# Design review: a minibinder against the Shiga toxin A subunit

The surface covered by this binder consisted of several β-strands and the helices beside them, with nonpolar side chains set among polar and charged ones. It belonged to the Shiga toxin A subunit from Enterobacterales, of which the sequence below may represent a single domain.

Target sequence: MIKNSALFTFIICVNASAGVTPESCLDINRSVGVSMTDALVADLDIKESDILVDKTKLSLLSTNNVTPELAETLARKNYSTESTHFFSIDKGKQMFMESNAKNIIVKYDYINHKNKHIVTLASLLINDDECSVNFNGYIIVKREF

Starting binder, 63 residues: MEIIKVPAKDLEKMEKLALVEIAKNPNVIIQLEPETDEELEELIKRLAKAMSDFNAGKITVAE

Computed backbone of the complex, before any changes:
Amino acid sequence: MIKNSALFTFIICVNASAGVTPESCLDINRSVGVSMTDALVADLDIKESDILVDKTKLSLLSTNNVTPELAETLARKNYSTESTHFFSIDKGKQMFMESNAKNIIVKYDYINHKNKHIVTLASLLINDDECSVNFNGYIIVKREF
Amino acid sequence: MEIIKVPAKDLEKMEKLALVEIAKNPNVIIQLEPETDEELEELIKRLAKAMSDFNAGKITVAE
């Protein structure tokens, strides 16, 4: 009878970043970043190649729970812009409040090849399941290109 | 899409105007024009607070 006890140390790789948090959504290459970058390209007549996208600085300025009033405002806004209405305003409101929804305000500092900046503040919805619930809109607070 | 420029002299109005336009007008982009870096930093703090207050239901949207 062999009585050698081999100690197997199981290293459980705990994925500490697996949950969705406001901070974990601050990534220029994920939906929070891509949504703002796509909006700039579409709205400002600039090309993505005009921006050093990977040098963009994202800052979380605030996080709030989504109120019923905000959810309704956003559902009505989306309804008014849609050419096809798959969901009622009431259903859209419910969807925007699901899964512990949060409204975040993010500052984006974009820089181009000439060291010129565009700075925006955007409002977004996230929840416990995803960073991509809704891109609510943005303002430009500085535009150098 | 239309960009509406709001000059620095209208800073007090910018908070309400920006919130109204974000809330109701999908085809308009608000562009603020601070004159100095100090105005920019102050503007960012005031707008972040205004956007947060609007989202928390503390500010009403006027038609």

All structures and outcomes here were computed rather than measured, so real binding may differ.

In the starting model, the binder's second strand paired with the target's backbone at I140. Its first helix lay over target I139, and its second ran from target V141 toward N103. Each round mutated the baseline, meaning the best design up to that point, and was judged against it. Mutation positions always refer to the binder.

## Round 1: I to Y at position 44

The first variant carried I to Y at position 44, which was predicted to weaken binding greatly. The isoleucine, in the second helix, had rested against target K107 and V141. The variant could not be placed reliably on the target, perhaps because the larger ring did not fit there. The baseline kept I44.

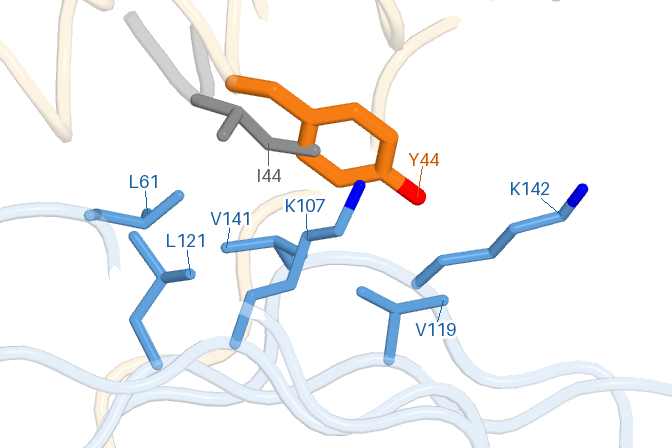
I to Y at position 44, with the old side chain in gray, the new one in orange and target residues, including K107, L121 and V141, in blue. Throughout, dashed lines are the polar contacts of just the one model drawn; the description keeps to bonds found in a majority of the models.

## Round 2: P to G at position 26 and S to H at position 52

With P to G at position 26 and S to H at position 52, the binder's engagement was expected to suffer. The loop proline had touched target T81, and the serine, in the second helix, had hydrogen-bonded to target N64. Glycine loosens a loop and histidine needs more room than serine, but the new pose was uncertain and neither could be blamed alone. Both were dropped.

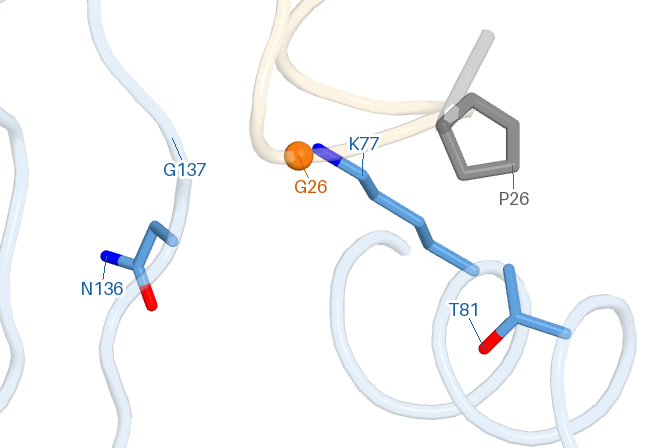
P to G at position 26, overlaid on the earlier pose near target K77 and T81.

## Round 3: P to E at position 26

The binding prediction for P to E at position 26 was a gain. The glutamate gave up the proline's contact with target T81 and found no lasting partner, while binder N25 settled against target K77. The benefit may therefore have come from a shift in the loop. E26 entered the baseline.

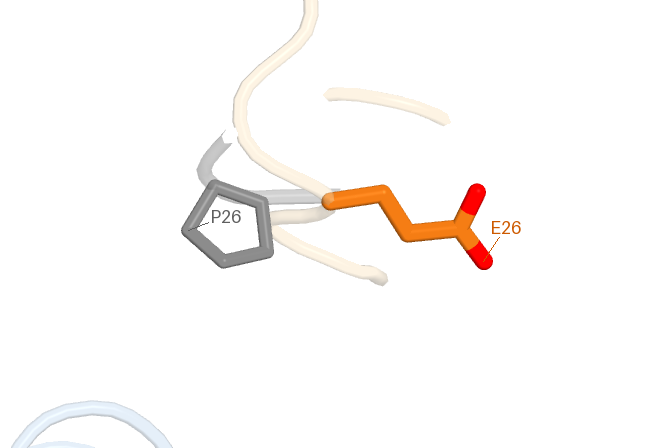
P to E at position 26, with the old binder overlaid on the new pose and no target residue close enough to draw.

## Round 4: I to T at position 29 and L to K at position 32

For I to T at position 29 with L to K at position 32, the computed change in binding was a decrease. On the binder's second strand, I29 had covered target Y138 and I140, while L32 had met target I139 and V141 and bonded to the I140 backbone. No dependable pose emerged. Polar side chains probably suited this nonpolar stretch poorly, and neither was kept.

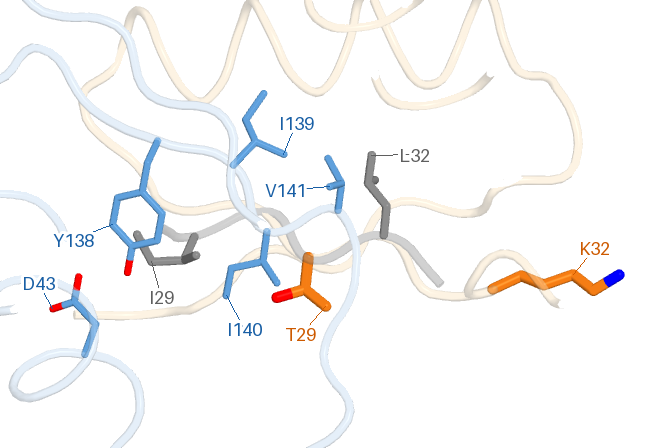
I to T at position 29 and L to K at position 32, overlaid on the earlier pose beside target Y138 through V141.

## Round 5: A to F at position 18

Next came A to F at position 18, which worsened predicted binding. The alanine, in the first helix, had sat against target I139. Phenylalanine held no consistent contact, and binder N25 lost target K77, suggesting that the ring could not use alanine's space. A18 stayed.

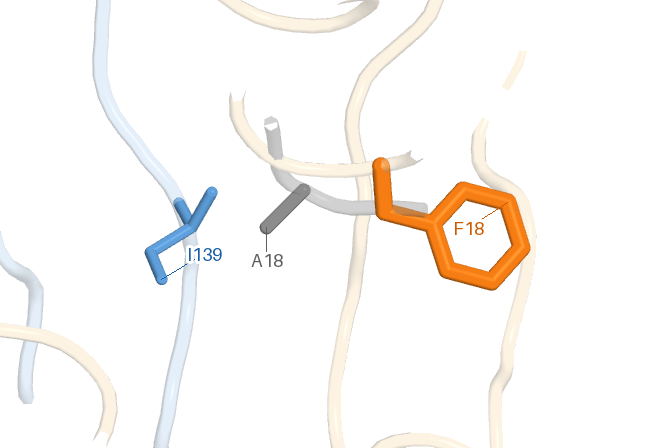
A to F at position 18, beside target I139.

## Round 6: A to I at position 18

When the binder took on A to I at position 18, its modelled engagement was impaired. Isoleucine touched target I139 just as alanine had, so the contacts did not explain the loss. Together with the phenylalanine result, it implied that this site preferred a small residue. The baseline was unchanged.

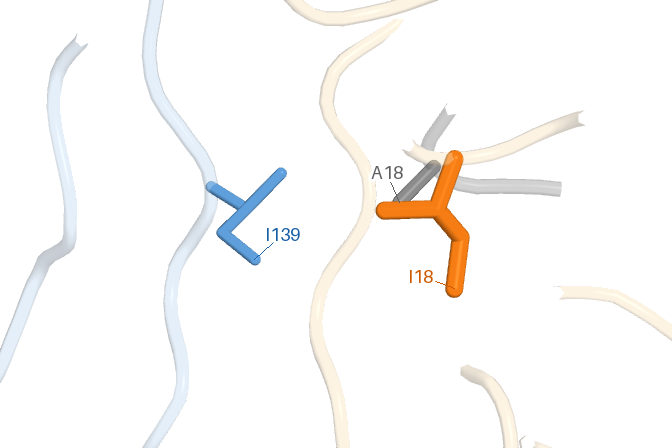
A to I at position 18, beside target I139.

## Round 7: I to L at position 29 and L to F at position 47

The prediction for I to L at position 29 with L to F at position 47 was a loss of binding. L29 kept target I140 but left Y138, and position 47, in the second helix, moved from target L121 to I139. Binder K24 gained a backbone hydrogen bond to target K77 and binder M51 reached target A122, but the salt bridge from binder D37 to target K142 disappeared. The ring may have displaced the helix, although this round did not separate the mutations. Both were set aside.

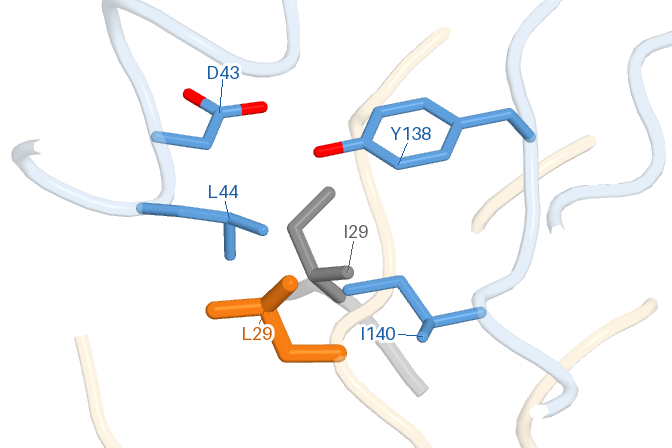
I to L at position 29, near target D43, L44, Y138 and I140.

## Round 8: I to L at position 22 and I to P at position 30

For I to L at position 22 with I to P at position 30, the expected change in binding was an increase. In the first helix, I22 had only grazed target K77, whereas leucine lay against target G137 and I139. P30 preserved the strand's contact with target I139 and its backbone bond to I140, which proline can accept through its carbonyl. Binder L43 also reached target V141. Closer nonpolar packing plausibly helped, and the mutations joined the baseline as a pair.

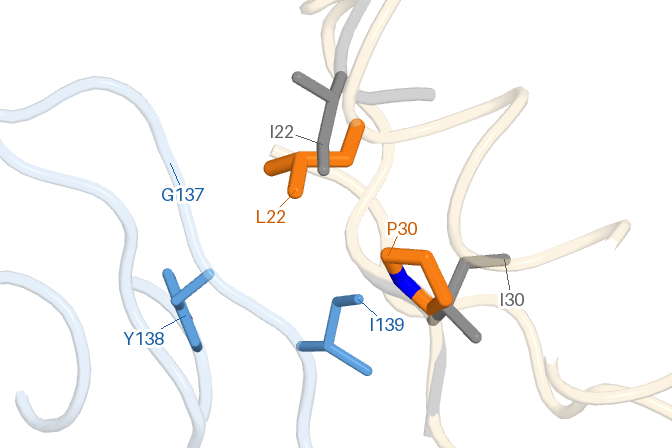
I to L at position 22 and I to P at position 30, with target G137, Y138 and I139.

## Round 9: E to P at position 26

This round tested E to P at position 26, which was predicted to improve binding. The glutamate had lacked a stable partner, while the restored proline leaned on target K77. Since the opposite mutation had been favored in round 3, the loop's preference apparently depended on its surroundings, which now included binder L22 and P30. P26 was carried forward.

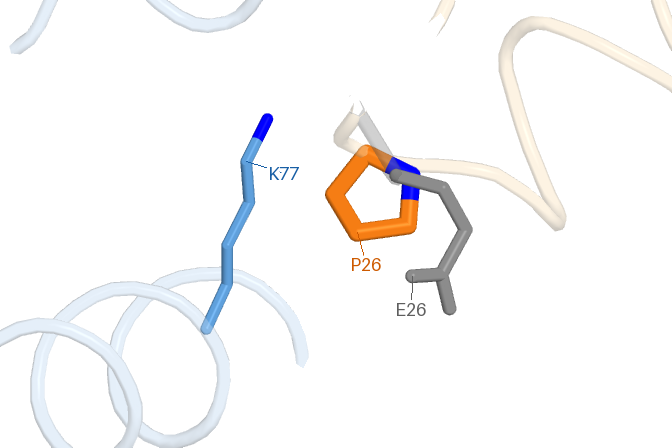
E to P at position 26, beside target K77.

## Round 10: L to Y at position 32

With L to Y at position 32, the binder was expected to engage less well. Tyrosine retained the backbone bond to target I140 and the contact with I139, but lost V141. Its long, flat side chain may have fitted beside the paired strands less well than leucine did. L32 remained.

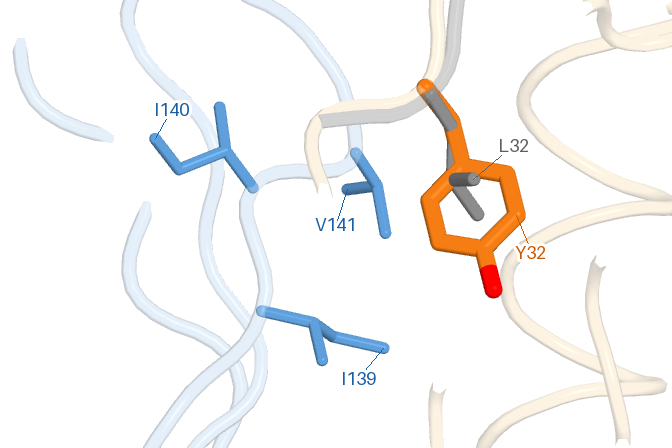
L to Y at position 32, with target I139, I140 and V141.

## Round 11: L to I at position 22

The computed verdict on L to I at position 22 was a loss of binding. Both isomers touched target I139, and binder M51 gained that contact too, so the contacts offered no clear cause. The reversal did suggest that leucine had contributed in round 8, perhaps because it suits a helix better than β-branched isoleucine. The baseline kept L22.

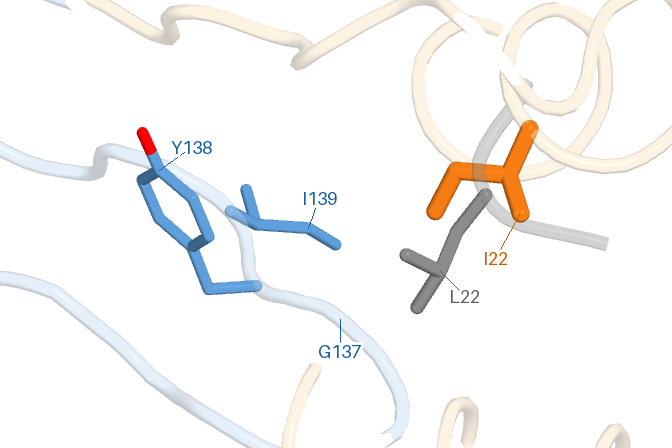
L to I at position 22, near target G137, Y138 and I139.

## Round 12: P to I at position 30 and Q to E at position 31

For P to I at position 30 with Q to E at position 31, predicted binding fell sharply. Both strand positions kept their contacts, and E31 even added a salt bridge to target R143. Elsewhere, binder I3 left target L44, and binder N55 lost its hydrogen bond to target S123. A charge against nonpolar target I140 may have been costly, but removing the proline could also have mattered. Neither mutation was adopted.

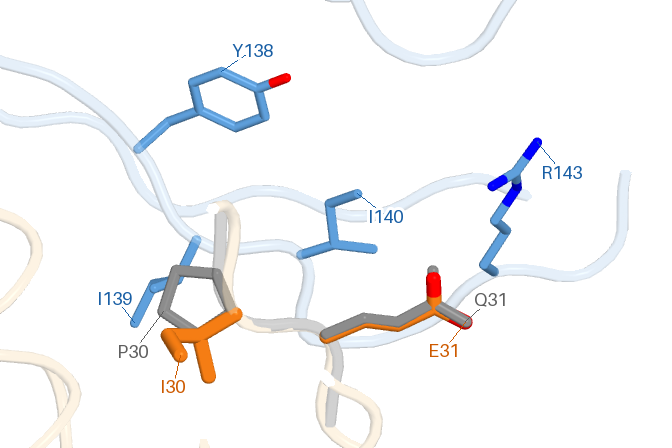
P to I at position 30 and Q to E at position 31, with target I139, I140 and R143.

## Round 13: E to H at position 21

The next variant carried E to H at position 21, which strengthened modelled binding. The glutamate, in the first helix, had made no persistent contact. Histidine lay against target G137 and Y138, hydrogen-bonded to the Y138 backbone and made a backbone hydrogen bond to target K77. A ring able both to pack and to bond probably suited this exposed stretch of backbone.

Nearby, binder L22 gained a backbone bond to target K77 and a contact with S123. Binder M14 reached target I139 as binder L22 and L32 left it, and binder L43 left target V141. H21 entered the baseline.

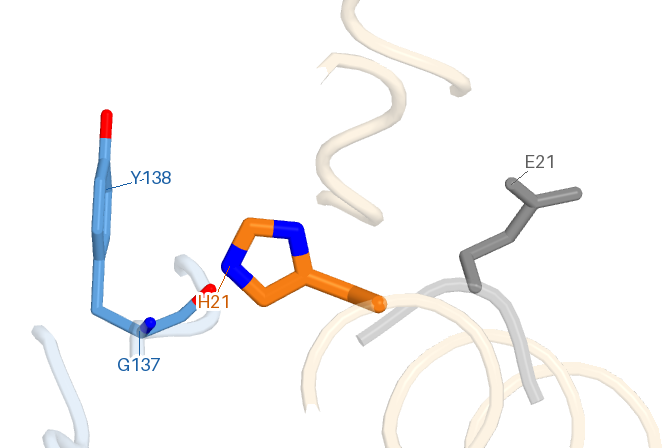
E to H at position 21, with the old binder overlaid on the new pose beside target G137 and Y138.

## Round 14: L to Y at position 32

When this baseline took on L to Y at position 32, its predicted engagement was severely impaired. Tyrosine kept leucine's contacts and added target I139, and binder L43 regained target V141. However, binder M14 lost target I139, and binder H21 no longer packed against target G137 and Y138. The ring seemed to gain its place at the first helix's expense, and it was rejected.

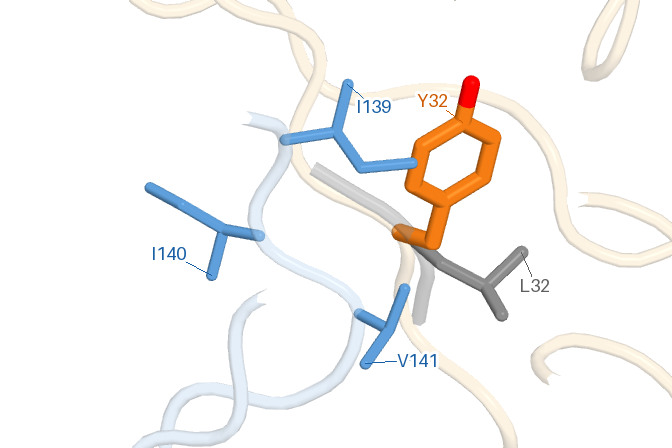
L to Y at position 32, beside target I139, I140 and V141.

## Round 15: I to L at position 29

The binding prediction for I to L at position 29 was essentially no change. Leucine held target Y138 and I140 but not D43. Binder I3 lost target L44, and binder S52 lost its backbone bond to target N64. This tolerance pointed to F47 as the likelier problem in round 7, though on a different baseline. I29 was retained.

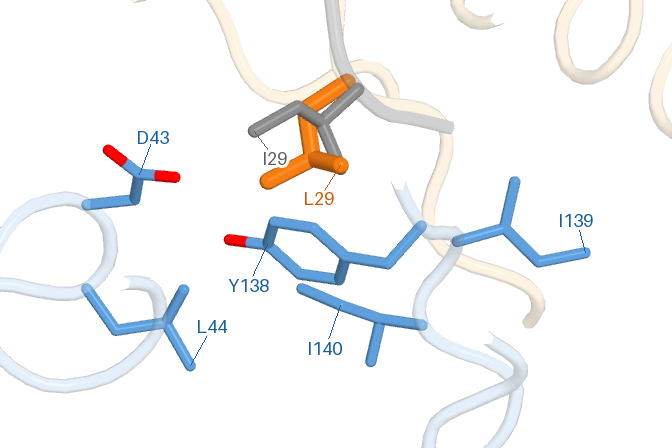
I to L at position 29, among target D43, L44, Y138 and I140.

## Round 16: L to I at position 22

For L to I at position 22, computed binding stayed about the same. Isoleucine kept the backbone bond to target K77 but left S123 and G137, while binder H21 and N55 lost their bonds to target K77 and S123, respectively. With H21 covering target G137 and Y138, the choice of isomer may have mattered less than in round 11. L22 stayed.

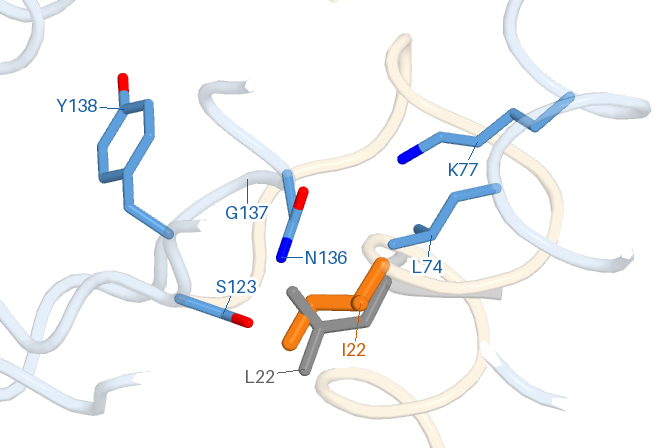
L to I at position 22, near target K77, S123 and G137.

## Round 17: V to Y at position 28 and L to Y at position 32

This round combined V to Y at position 28 with L to Y at position 32, which together lowered predicted binding. Neither residue at strand position 28 engaged the target steadily. The gains and losses of round 14 recurred, with binder Y32 reaching target I139 while binder M14 and H21 lost their packing. That made Y32 the likelier cause, and both mutations were dropped.

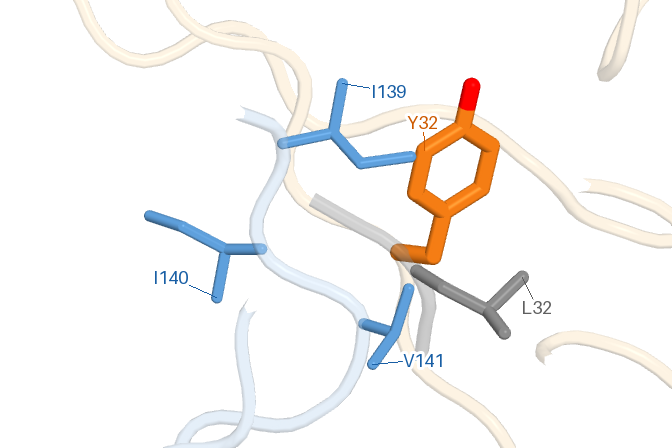
L to Y at position 32, shown with target I139, I140 and V141.

## Round 18: L to F at position 22 and L to Y at position 32

With L to F at position 22 and L to Y at position 32, engagement was expected to be far weaker. Both rings reached target I139, and binder L43 met target V141. Yet binder positions 21 and 22 lost their backbone bonds to target K77, H21 stopped packing against target Y138, and binder M14 left target I139. Crowding was a plausible cause, though F22 was never tested alone. The baseline stood.

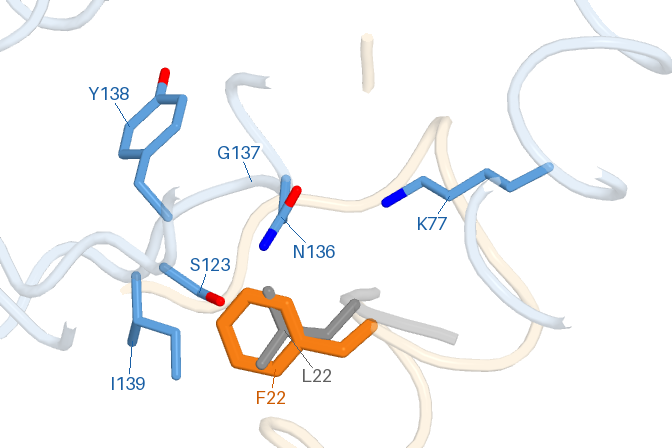
L to F at position 22, near target K77, S123, G137 and I139.

## The best design and what this target wants

The best design was that of round 13, predicted to bind far better than the start. It carried E to H at position 21, I to L at position 22 and I to P at position 30.

Final sequence: MEIIKVPAKDLEKMEKLALVHLAKNPNVIPQLEPETDEELEELIKRLAKAMSDFNAGKITVAE

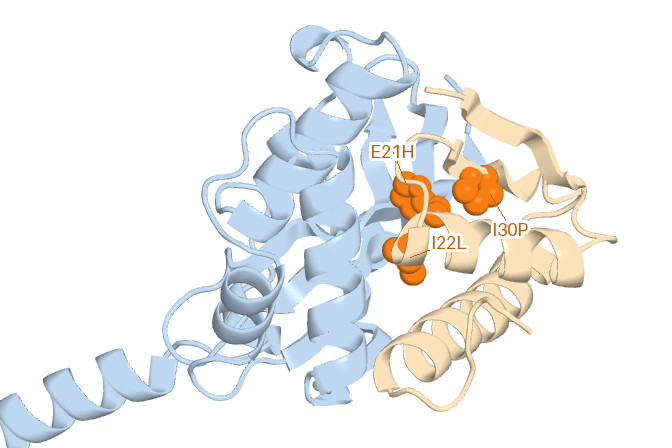
The whole final complex, with the target in pale blue, the binder in pale orange and side chains that differ from the start as orange spheres.

The predictions favored a binder built around target G137 through V141. Binder P30 and L32 paired with the backbone of target I140, supported by isoleucine or leucine at position 29 and neutral Q31. The first helix did best with small A18, a packing and hydrogen-bonding histidine at position 21 and aliphatic L22. Proline was preferred at loop position 26 once L22 and P30 were present.

In the confidently modelled final complex, the second helix laid nonpolar L40, I44, L47 and M51 across target L121, I139 and V141. Around them, binder D37 and E41 formed salt bridges with target K142 and K107, and binder S52 and N55 hydrogen-bonded to target N64 and N103, although most of these positions were never varied.

The predictions argued against bulk at position 18 and tyrosine at positions 32 or 44. Less certainly, because they came in pairs, they disfavored polar replacements at 29 and 32, glutamate at 31 and phenylalanine at 22 or 47. Overall, they favored compact nonpolar side chains along the target strand, with polar partners at its margins.